# Working an Interface: A Minibinder Against a DUF411 Protein

## The starting design

The target is a DUF411 domain-containing protein from Gammaproteobacteria. The binder is a 94-residue minibinder built from strands and helices. Every structure here is a computed model, and whether a change helps, hurts or leaves binding alone is likewise judged by computation, not at the bench.

Target sequence: MKIVKSFLAAGLLAINAGVSAEEAAEITVYRSPTCSCCEKWLAHLQQDKFTVKDIVIGDIQAIKAKYGVTAELASCHTAIINGYVIEGHVPAGDIRTLLKSKPKVVGIAVPGMPAGTPGMEMGTKKEAYDVVSFDAQHRVQVFNSYQGSQ

Starting design: EEELPDTPEGRRAVRRAERILRRFREVYERNGRVRHEEDVDGAEPAGEFFGFFLFRLNEDYFFAVRRDRGRYYYAIVRPRDVNRYAMEAERWLR

The two are predicted to dock like this:
Amino acid sequence: MKIVKSFLAAGLLAINAGVSAEEAAEITVYRSPTCSCCEKWLAHLQQDKFTVKDIVIGDIQAIKAKYGVTAELASCHTAIINGYVIEGHVPAGDIRTLLKSKPKVVGIAVPGMPAGTPGMEMGTKKEAYDVVSFDAQHRVQVFNSYQGSQ
Amino acid sequence: EEELPDTPEGRRAVRRAERILRRFREVYERNGRVRHEEDVDGAEPAGEFFGFFLFRLNEDYFFAVRRDRGRYYYAIVRPRDVNRYAMEAERWLR
Repeated sequence: MKIVKSFLAAGLLAINAGVSAEEAAEITVYRSPTCSCCEKWLAHLQQDKFTVKDIVIGDIQAIKAKYGVTAELASCHTAIINGYVIEGHVPAGDIRTLLKSKPKVVGIAVPGMPAGTPGMEMGTKKEAYDVVSFDAQHRVQVFNSYQGSQ
Repeated sequence: EEELPDTPEGRRAVRRAERILRRFREVYERNGRVRHEEDVDGAEPAGEFFGFFLFRLNEDYFFAVRRDRGRYYYAIVRPRDVNRYAMEAERWLR
């Protein structure tokens, strides 16, 4: 199989080191019972001082439908914080940026399970990936971009 | 229309996928189900996505496998493409 890696050009969002920590933000995470990478993502959030409410359910697809997550954006878990949808292995810093800037979107997503995203640190290989935003009309924009490794 | 390269690494990935599928079938036929963590190959962290068990083959590829209504559906996929593959398969299974 010939593998073609595509790199999307995206604006670099400023990560605000030193941003005053908002009071313990609670993030509700819906996931299936057999998702070990979800557990690692939860730990990543807890290290960034999020309070995590972990809800293990059998029908994650119903949750995705309820919150407007399309198949193209879908990942192994779906999370909600302050009315925003967080789909997949989104880095904690990007969640913080979202909560600070408060754009008029439904949420942000990392589609699939790219190697090297938080909770998917499997070996030395890191895939390039975007965090994308999506709105109620299913319009998608790049929110942040991460380069892969060699 | 992507295929694994015909290299030693690609051939090893295919052989590993074949072994995982064989073990998956054996476990399912004996137990009536496959338990994700321990029953197939011990590969970690496999995970589950839309009913597919995921096994890492190497740094570039997962092997995805699901049994539904007596048939096995499987593919070698890149981690970034797993959602597209699984959702396509879901439409076929509905």

How does the starting design sit on the target? The model cannot place it reliably, so no contact can be named yet. Each design below is compared with the parent, meaning the best design so far.

## The loop and helix 2

Problem: Is the effect of changing the binder's arginine 78 to aspartate on affinity positive, negative, or null? Arg78 lies in the loop just before helix 2. The change reverses its charge, and the parent offers no reliable contacts to consult.

Solution: Negative, by prediction. The starting design remains the parent. Asp78 has no dependable placement either, so the contacts cannot explain the result.

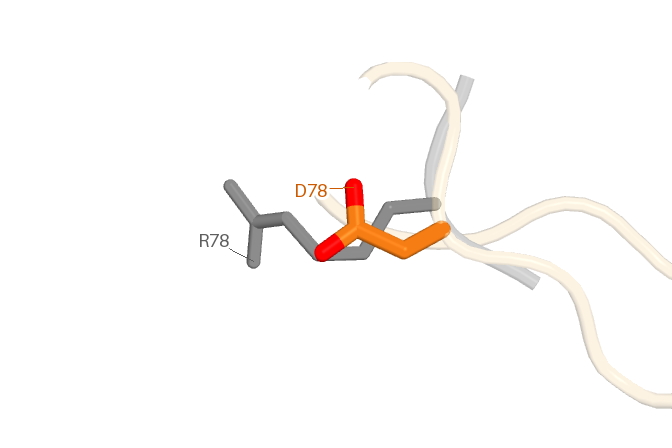
Arginine 78 to aspartate, old side chain gray and new one orange, with the old binder laid onto the new pose; target residues are blue in these close-ups, but none is near enough to be drawn. Dashes in these pictures mark polar contacts in a single prediction; only those that persist from model to model count as bonds in the text.

Problem: Is the variant with glycine 47 to tyrosine, proline 79 to glutamate and methionine 87 to tyrosine a stronger binder? Gly47 is in strand 1, while Pro79 and Met87 are in helix 2. Their contacts in the parent are unknown.

Solution: No, it is predicted to be weaker, and the parent stays. The new pose is also unreliable. With three changes made together and no trusted contacts, no single one can be blamed.

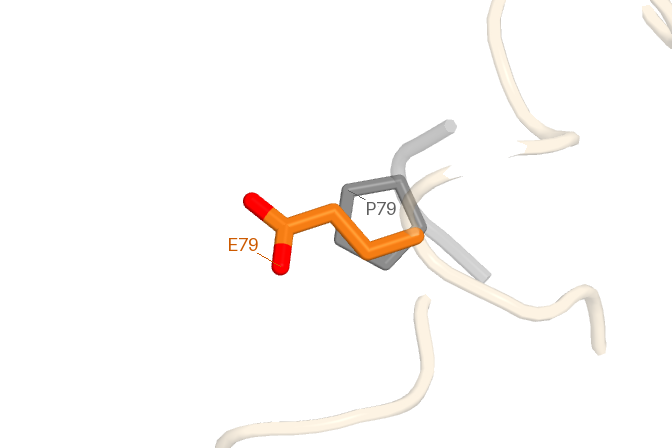
Proline 79 to glutamate, with the old binder laid onto the new pose; no target residue is near enough to be drawn.

## Strand 1 alongside helix 2

Problem: Would swapping the parent for the alanine 46 to methionine variant improve our hit against the target? Ala46 is in strand 1, and its surroundings in the parent are still unresolved.

Solution: Yes, a predicted improvement, and this design becomes the parent. The binder's Met46 now packs against the target's Cys37. A likely reason is that the longer, nonpolar side chain offers more surface to bury than alanine does.

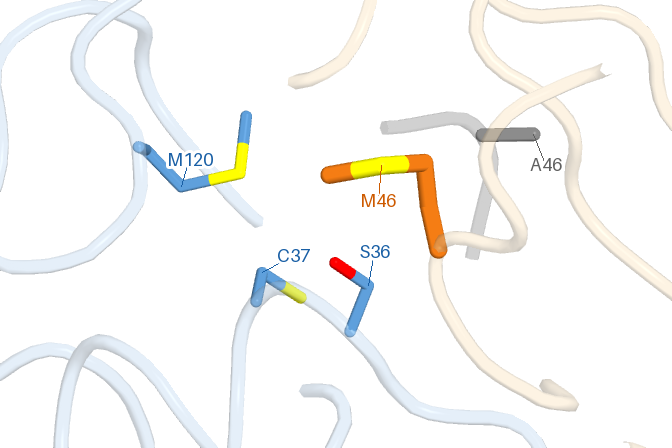
Alanine 46 to methionine, with target residues Ser36, Cys37 and Met120.

Problem: I would be grateful to learn whether the asparagine 83 to phenylalanine variant is expected to keep, gain or lose binding to the target. In the parent, the side chain of Asn83, in helix 2, hydrogen-bonds to the backbone of the target's Glu72.

Solution: Likely to lose binding, so the parent stays. Phe83 packs on the target's Ser75, Cys76, Gly112 and Met113, but the pose shifts, and the binder's Phe49 gives up its packing on Ala74 and Ser75. Phenylalanine cannot replace asparagine's side-chain hydrogen bond, which probably contributes to the loss.

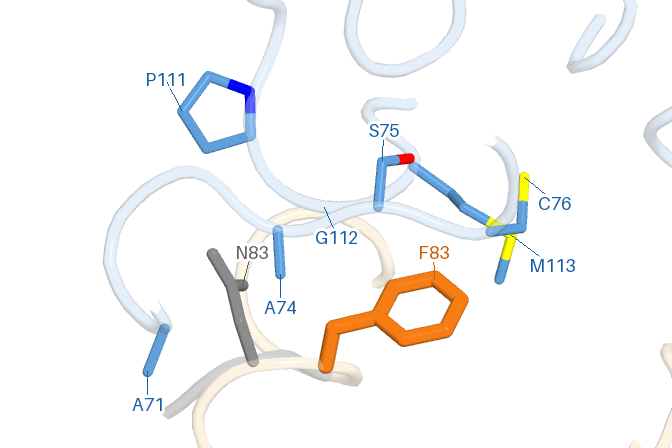
Asparagine 83 to phenylalanine, with target residues Ala71, Ala74, Ser75, Cys76, Pro111, Gly112 and Met113.

Problem: I'm curious, and would appreciate your insight, about whether proline 79 to tyrosine is predicted to hold the target more firmly than the parent does. Pro79, in helix 2, packs on the target's Met113, Met120 and Met122 and pairs with Met113 backbone to backbone.

Solution: No, less firmly, according to the prediction, and the parent stays. Tyr79 still packs on Met120 and Met122 but loses both contacts with Met113. The binder's Phe62 also loses its packing on Met113 and Met120. The bulkier ring probably disturbs a close fit that the compact proline allows.

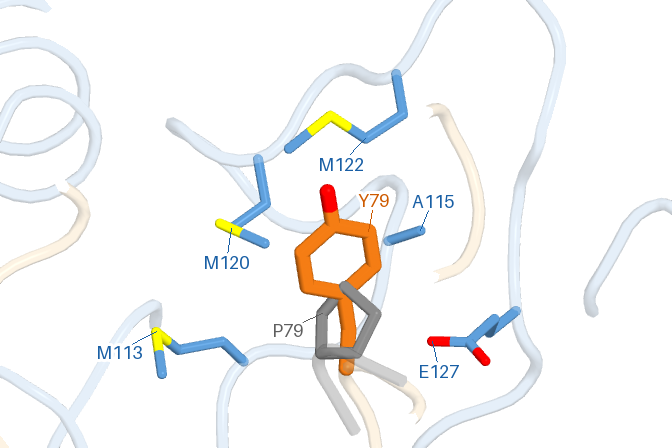
Proline 79 to tyrosine, with target residues Met113, Ala115, Met120, Met122 and Glu127.

Problem: Is this binder a worse binder after phenylalanine 49 to methionine than the parent is? Phe49, in strand 1, packs on the target's Ala74, Ser75, Cys76 and Met113.

Solution: No, it is predicted to bind better, and it becomes the parent. Met49 keeps the packing on Ala74, Ser75 and Met113 but not on Cys76. Contacts alone do not explain a gain; perhaps the flexible, unbranched side chain suits this nonpolar surface better than a rigid ring.

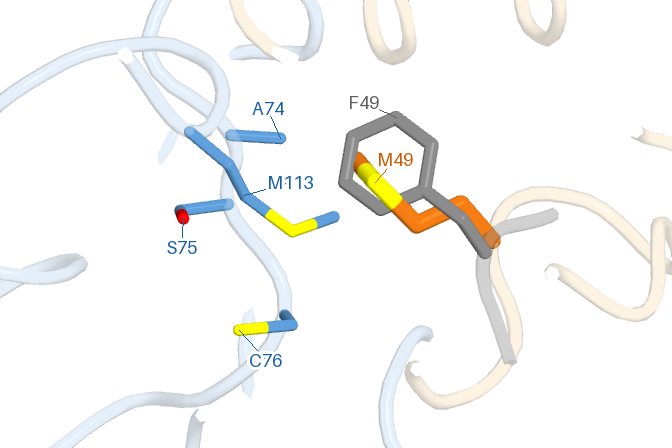
Phenylalanine 49 to methionine, with target residues Ala74, Ser75, Cys76 and Met113.

## The loop before strand 1, and its neighbors

Problem: Is the effect of histidine 36 to arginine, glutamate 37 to lysine and phenylalanine 53 to histidine on affinity positive, negative, or null? In the parent, the loop residue His36 packs on the target's Pro33 and Thr34, and its neighbor Glu37 only grazes Thr34. Phe53, in strand 2, has no lasting target contact.

Solution: Positive, by prediction, and all three changes are carried forward. Lys37 now packs on Thr34 and forms a salt bridge with the target's Glu39, while Arg36 only brushes Thr34 and His53 remains without steady contact. The binder's Glu44, however, loses its salt bridge with the target's Lys40. Lysine's positive charge suits Glu39 and may help, but the three changes are not separated.

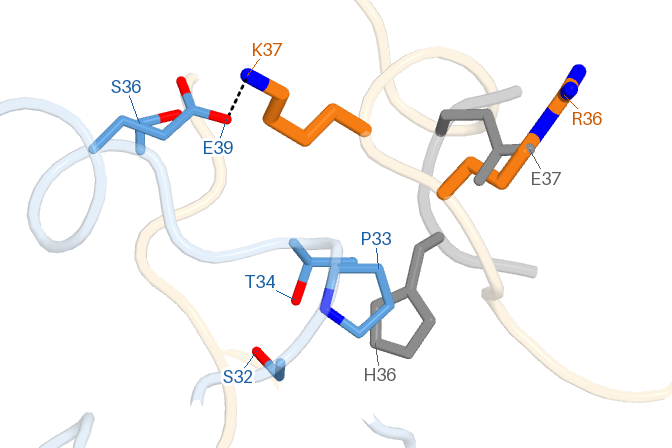
Histidine 36 to arginine and glutamate 37 to lysine, with target residues Ser32, Pro33, Thr34, Ser36 and Glu39.

Problem: Is the methionine 46 to lysine variant a stronger binder? Met46 packs on the target's Cys37 in the parent.

Solution: No, a weaker one is predicted, and the parent stays. Lys46 gains backbone pairing with Ser36 and Cys37 but loses the packing on Cys37, and its charge sits close to the target's Lys40. Like charges repel, which probably adds to the cost of losing a nonpolar contact.

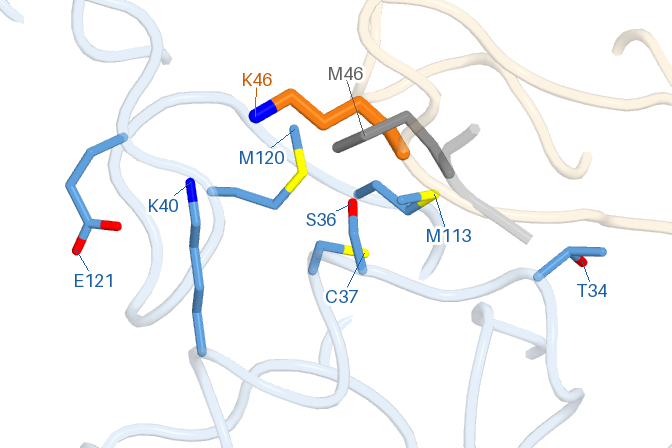
Methionine 46 to lysine, with target residues Thr34, Ser36, Cys37, Lys40, Met113, Met120 and Glu121.

Problem: Would swapping the parent for the methionine 87 to arginine variant improve our hit against the target? Met87, in helix 2, packs on the target's Ala71.

Solution: No, it is predicted to be a lateral change, and the parent stays. Arg87 also packs on Ala71, probably through the nonpolar part of its long side chain, which would explain why so little changes.

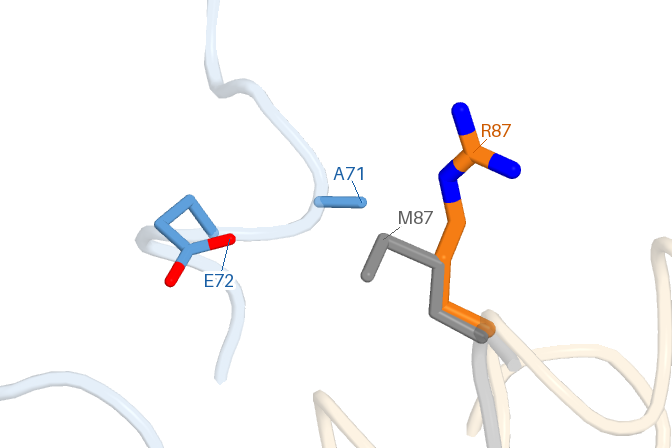
Methionine 87 to arginine, with target residues Ala71 and Glu72.

## Strand 1, nearby loops and the length of helix 2

Problem: I would be grateful to learn whether the variant with glycine 47 to alanine, phenylalanine 50 to tryptophan and aspartate 60 to glutamate is expected to keep, gain or lose binding to the target. In the parent, Gly47 pairs with the target's Thr34 backbone to backbone, the loop residue Phe50 packs on Gln61, Ala71 and Ala74, and Asp60, in another loop, just reaches Met122.

Solution: Likely to lose binding, and by a wide margin; the parent stays. Ala47 keeps its pairing and adds packing on Met113, and Glu60 gains a salt bridge with the target's Lys125. Against that, Trp50 loses Ala74, and the binder's Met46 loses Cys37. These losses may matter, but the bundle hides which change is responsible.

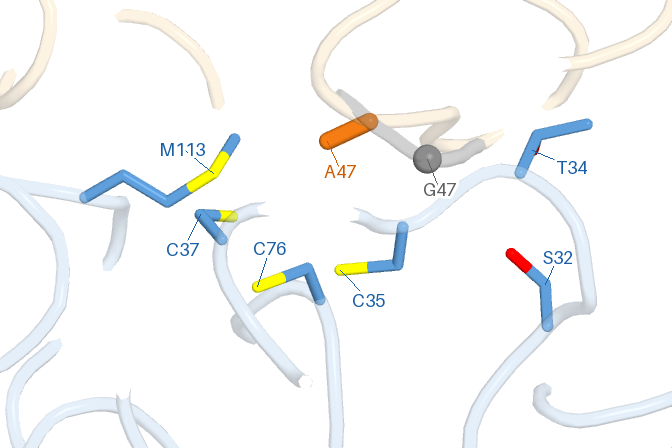
Glycine 47 to alanine, with target residues Ser32, Thr34, Cys35, Cys37, Cys76 and Met113.

Problem: I'm curious, and would appreciate your insight, about whether glutamate 90 to aspartate is predicted to hold the target more firmly than the parent does. Glu90 is in helix 2 and has no steady target contact.

Solution: No, just as firmly, the prediction says, and the parent stays. Asp90 makes no steady contact either. The change keeps the charge at a position away from the target, so a small effect is unsurprising.

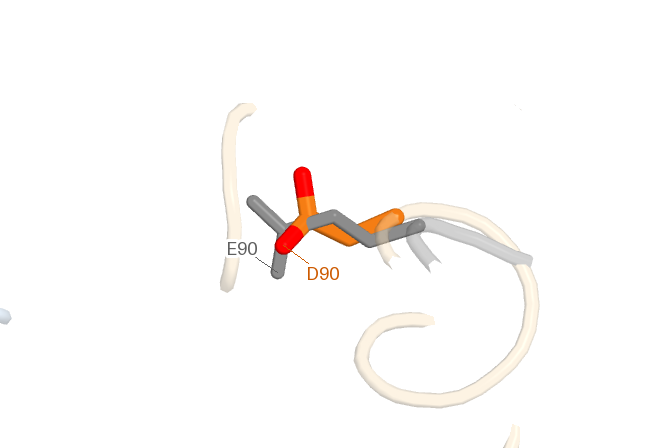
Glutamate 90 to aspartate; no target residue is near enough to be drawn.

Problem: Is this binder a worse binder after glutamate 48 to alanine, glutamate 59 to alanine and asparagine 83 to glutamate than the parent is? Glu48, in strand 1, lightly touches the target's Ser32 and Thr34. Glu59, in a loop, packs on Met122 and Gly123. Asn83's side chain hydrogen-bonds to the backbone of Ala71, Glu72 and Ala74, and it packs on Ala74 and Gly112.

Solution: Yes, it is predicted to bind far worse, and the parent stays. The model no longer places the binder reliably. Replacing neutral asparagine with a charged side chain may upset its hydrogen bonds, but the three changes cannot be told apart.

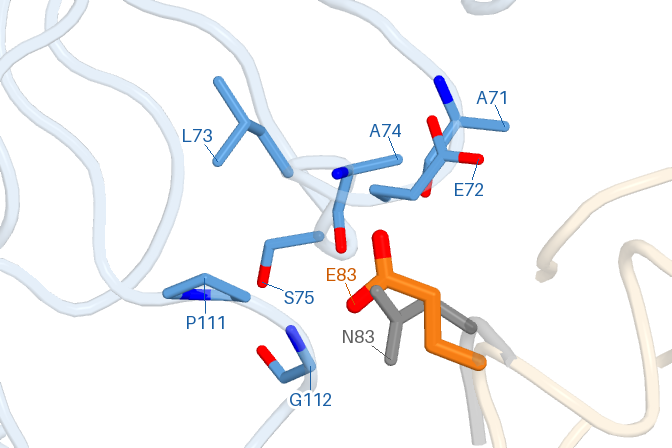
Asparagine 83 to glutamate, with the variant laid onto the earlier design's pose and target residues Ala71, Glu72, Leu73, Ala74, Ser75, Pro111 and Gly112.

## The strands and the start of helix 2

Problem: Is the effect of methionine 46 to alanine on affinity positive, negative, or null? Met46 still packs on the target's Cys37 in the parent.

Solution: Negative, and strongly so in the prediction; the parent stays. Ala46 makes only faint contact with Thr34, Ser36 and Cys37. The short side chain probably leaves too little nonpolar surface against the target.

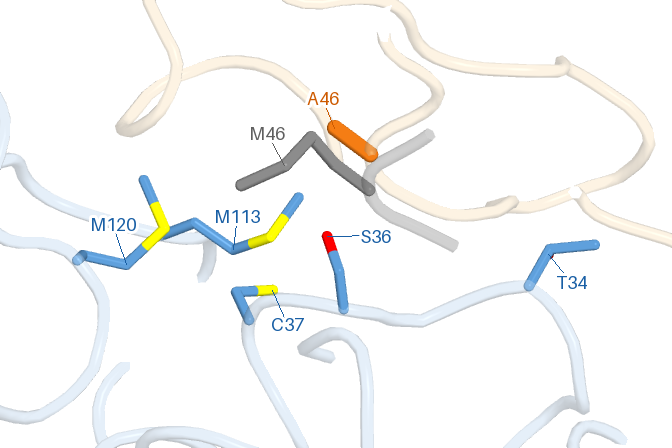
Methionine 46 to alanine, with target residues Thr34, Ser36, Cys37, Met113 and Met120.

Problem: Is the variant with methionine 46 to phenylalanine, glutamate 48 to phenylalanine and tyrosine 72 to phenylalanine a stronger binder? Met46 packs on Cys37, Glu48 lightly touches Ser32 and Thr34, and Tyr72, in strand 4, has no steady target contact.

Solution: No, it is predicted to be far weaker, and the parent stays. Phe46 packs on Cys37 and Met120, and Phe48 packs on Ser32, yet the binder's Gly47 loses its backbone pairing with Thr34. The bulky rings may disturb the strand's fit, though the bundle leaves the cause open.

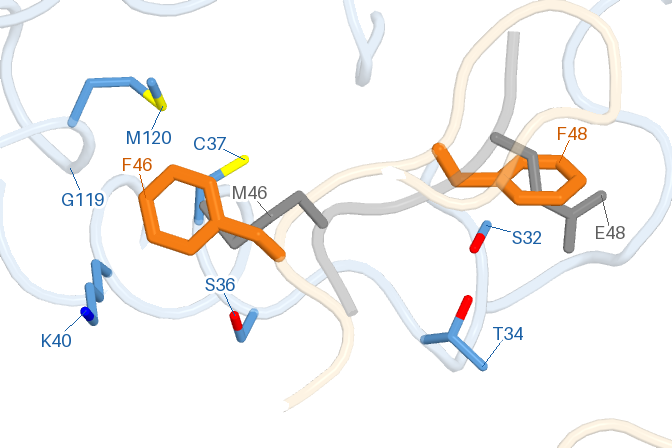
Methionine 46 to phenylalanine and glutamate 48 to phenylalanine, with target residues Ser32, Thr34, Ser36, Cys37, Lys40, Gly119 and Met120.

Problem: Would swapping the parent for the leucine 54 to valine variant improve our hit against the target? Leu54, in strand 2, makes slight contact with the target's Met113.

Solution: No, a large setback is predicted, and the parent stays. Val54 actually packs on Met113 more fully. Elsewhere, the binder's Gly47 loses its pairing with Thr34, and Phe50 loses Gln61. The local contact does not explain the result; those distant losses may be part of it.

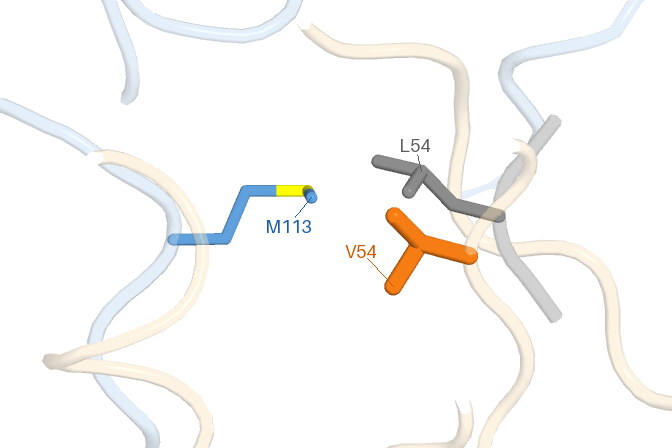
Leucine 54 to valine, with target residue Met113.

Problem: I would be grateful to learn whether the proline 79 to lysine variant is expected to keep, gain or lose binding to the target. Pro79 packs on Met113, Met120 and Met122 and pairs with Met113 through the backbone.

Solution: Likely to lose binding, and heavily; the parent stays. No reliable pose remains. A charged side chain probably fits poorly among three methionines.

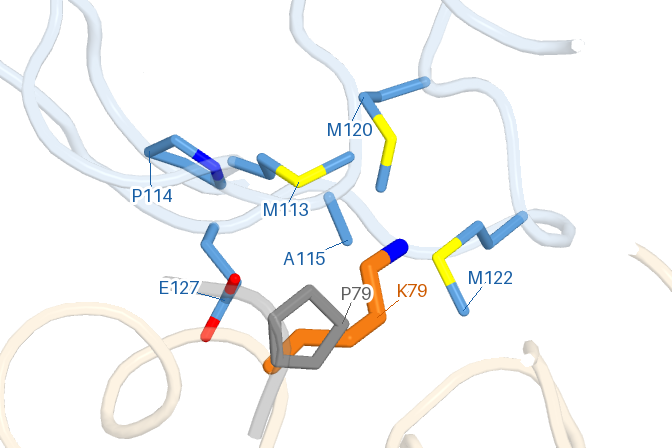
Proline 79 to lysine, with the variant laid onto the earlier design's pose and target residues Met113, Pro114, Ala115, Met120, Met122 and Glu127.

## The final complex

The overall best is the design carrying alanine 46 to methionine, phenylalanine 49 to methionine, histidine 36 to arginine, glutamate 37 to lysine and phenylalanine 53 to histidine. It is predicted to bind far better than the starting design, and its modelled pose is a confident one.

Final design: EEELPDTPEGRRAVRRAERILRRFREVYERNGRVRRKEDVDGAEPMGEMFGFHLFRLNEDYFFAVRRDRGRYYYAIVRPRDVNRYAMEAERWLR

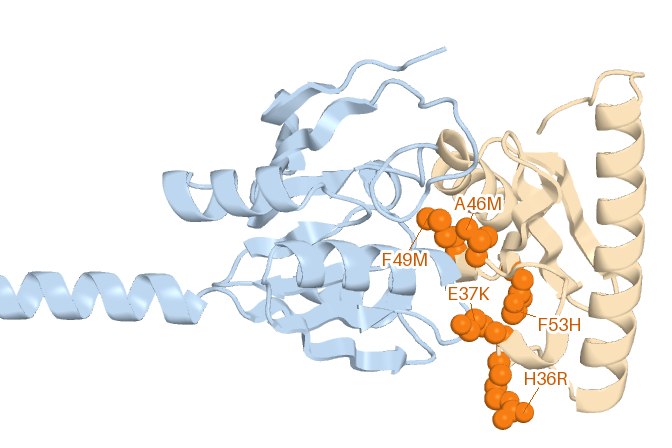
The whole final complex, target pale blue and binder pale orange, with the side chains that differ from the start as orange spheres.

## What this target wants from a binder

The predictions favor a nonpolar, flexible side chain at binder position 46, beside the target's Cys37. Methionine does well there, while alanine and lysine each do worse alone; phenylalanine was tried only in a losing bundle. Methionine is also favored over phenylalanine at 49, near Ala74 and Ser75.

In helix 2, position 79 favors compact proline against Met113, Met120 and Met122. Tyrosine and lysine both lose there, and glutamate appears only in a losing bundle. Position 83 favors asparagine, whose side chain reaches the target's backbone; phenylalanine loses, and glutamate is implicated only within a bundle. Position 87 tolerates methionine or arginine over Ala71.

Around these, Gly47 pairs with Thr34, Phe50 covers Gln61, Ala71 and Ala74, and Phe62 packs on the methionines. Arg80 forms a salt bridge with Glu127, and Lys37 does so with Glu39, though lysine's own share of the gain is unproven. Leucine is favored over valine at 54 for reasons the contacts leave unclear.

What the predictions advise against is charge in the methionine cluster, positive charge near Lys40, and trading asparagine's hydrogen bonds for added bulk. More contact at one position does not guarantee a better design.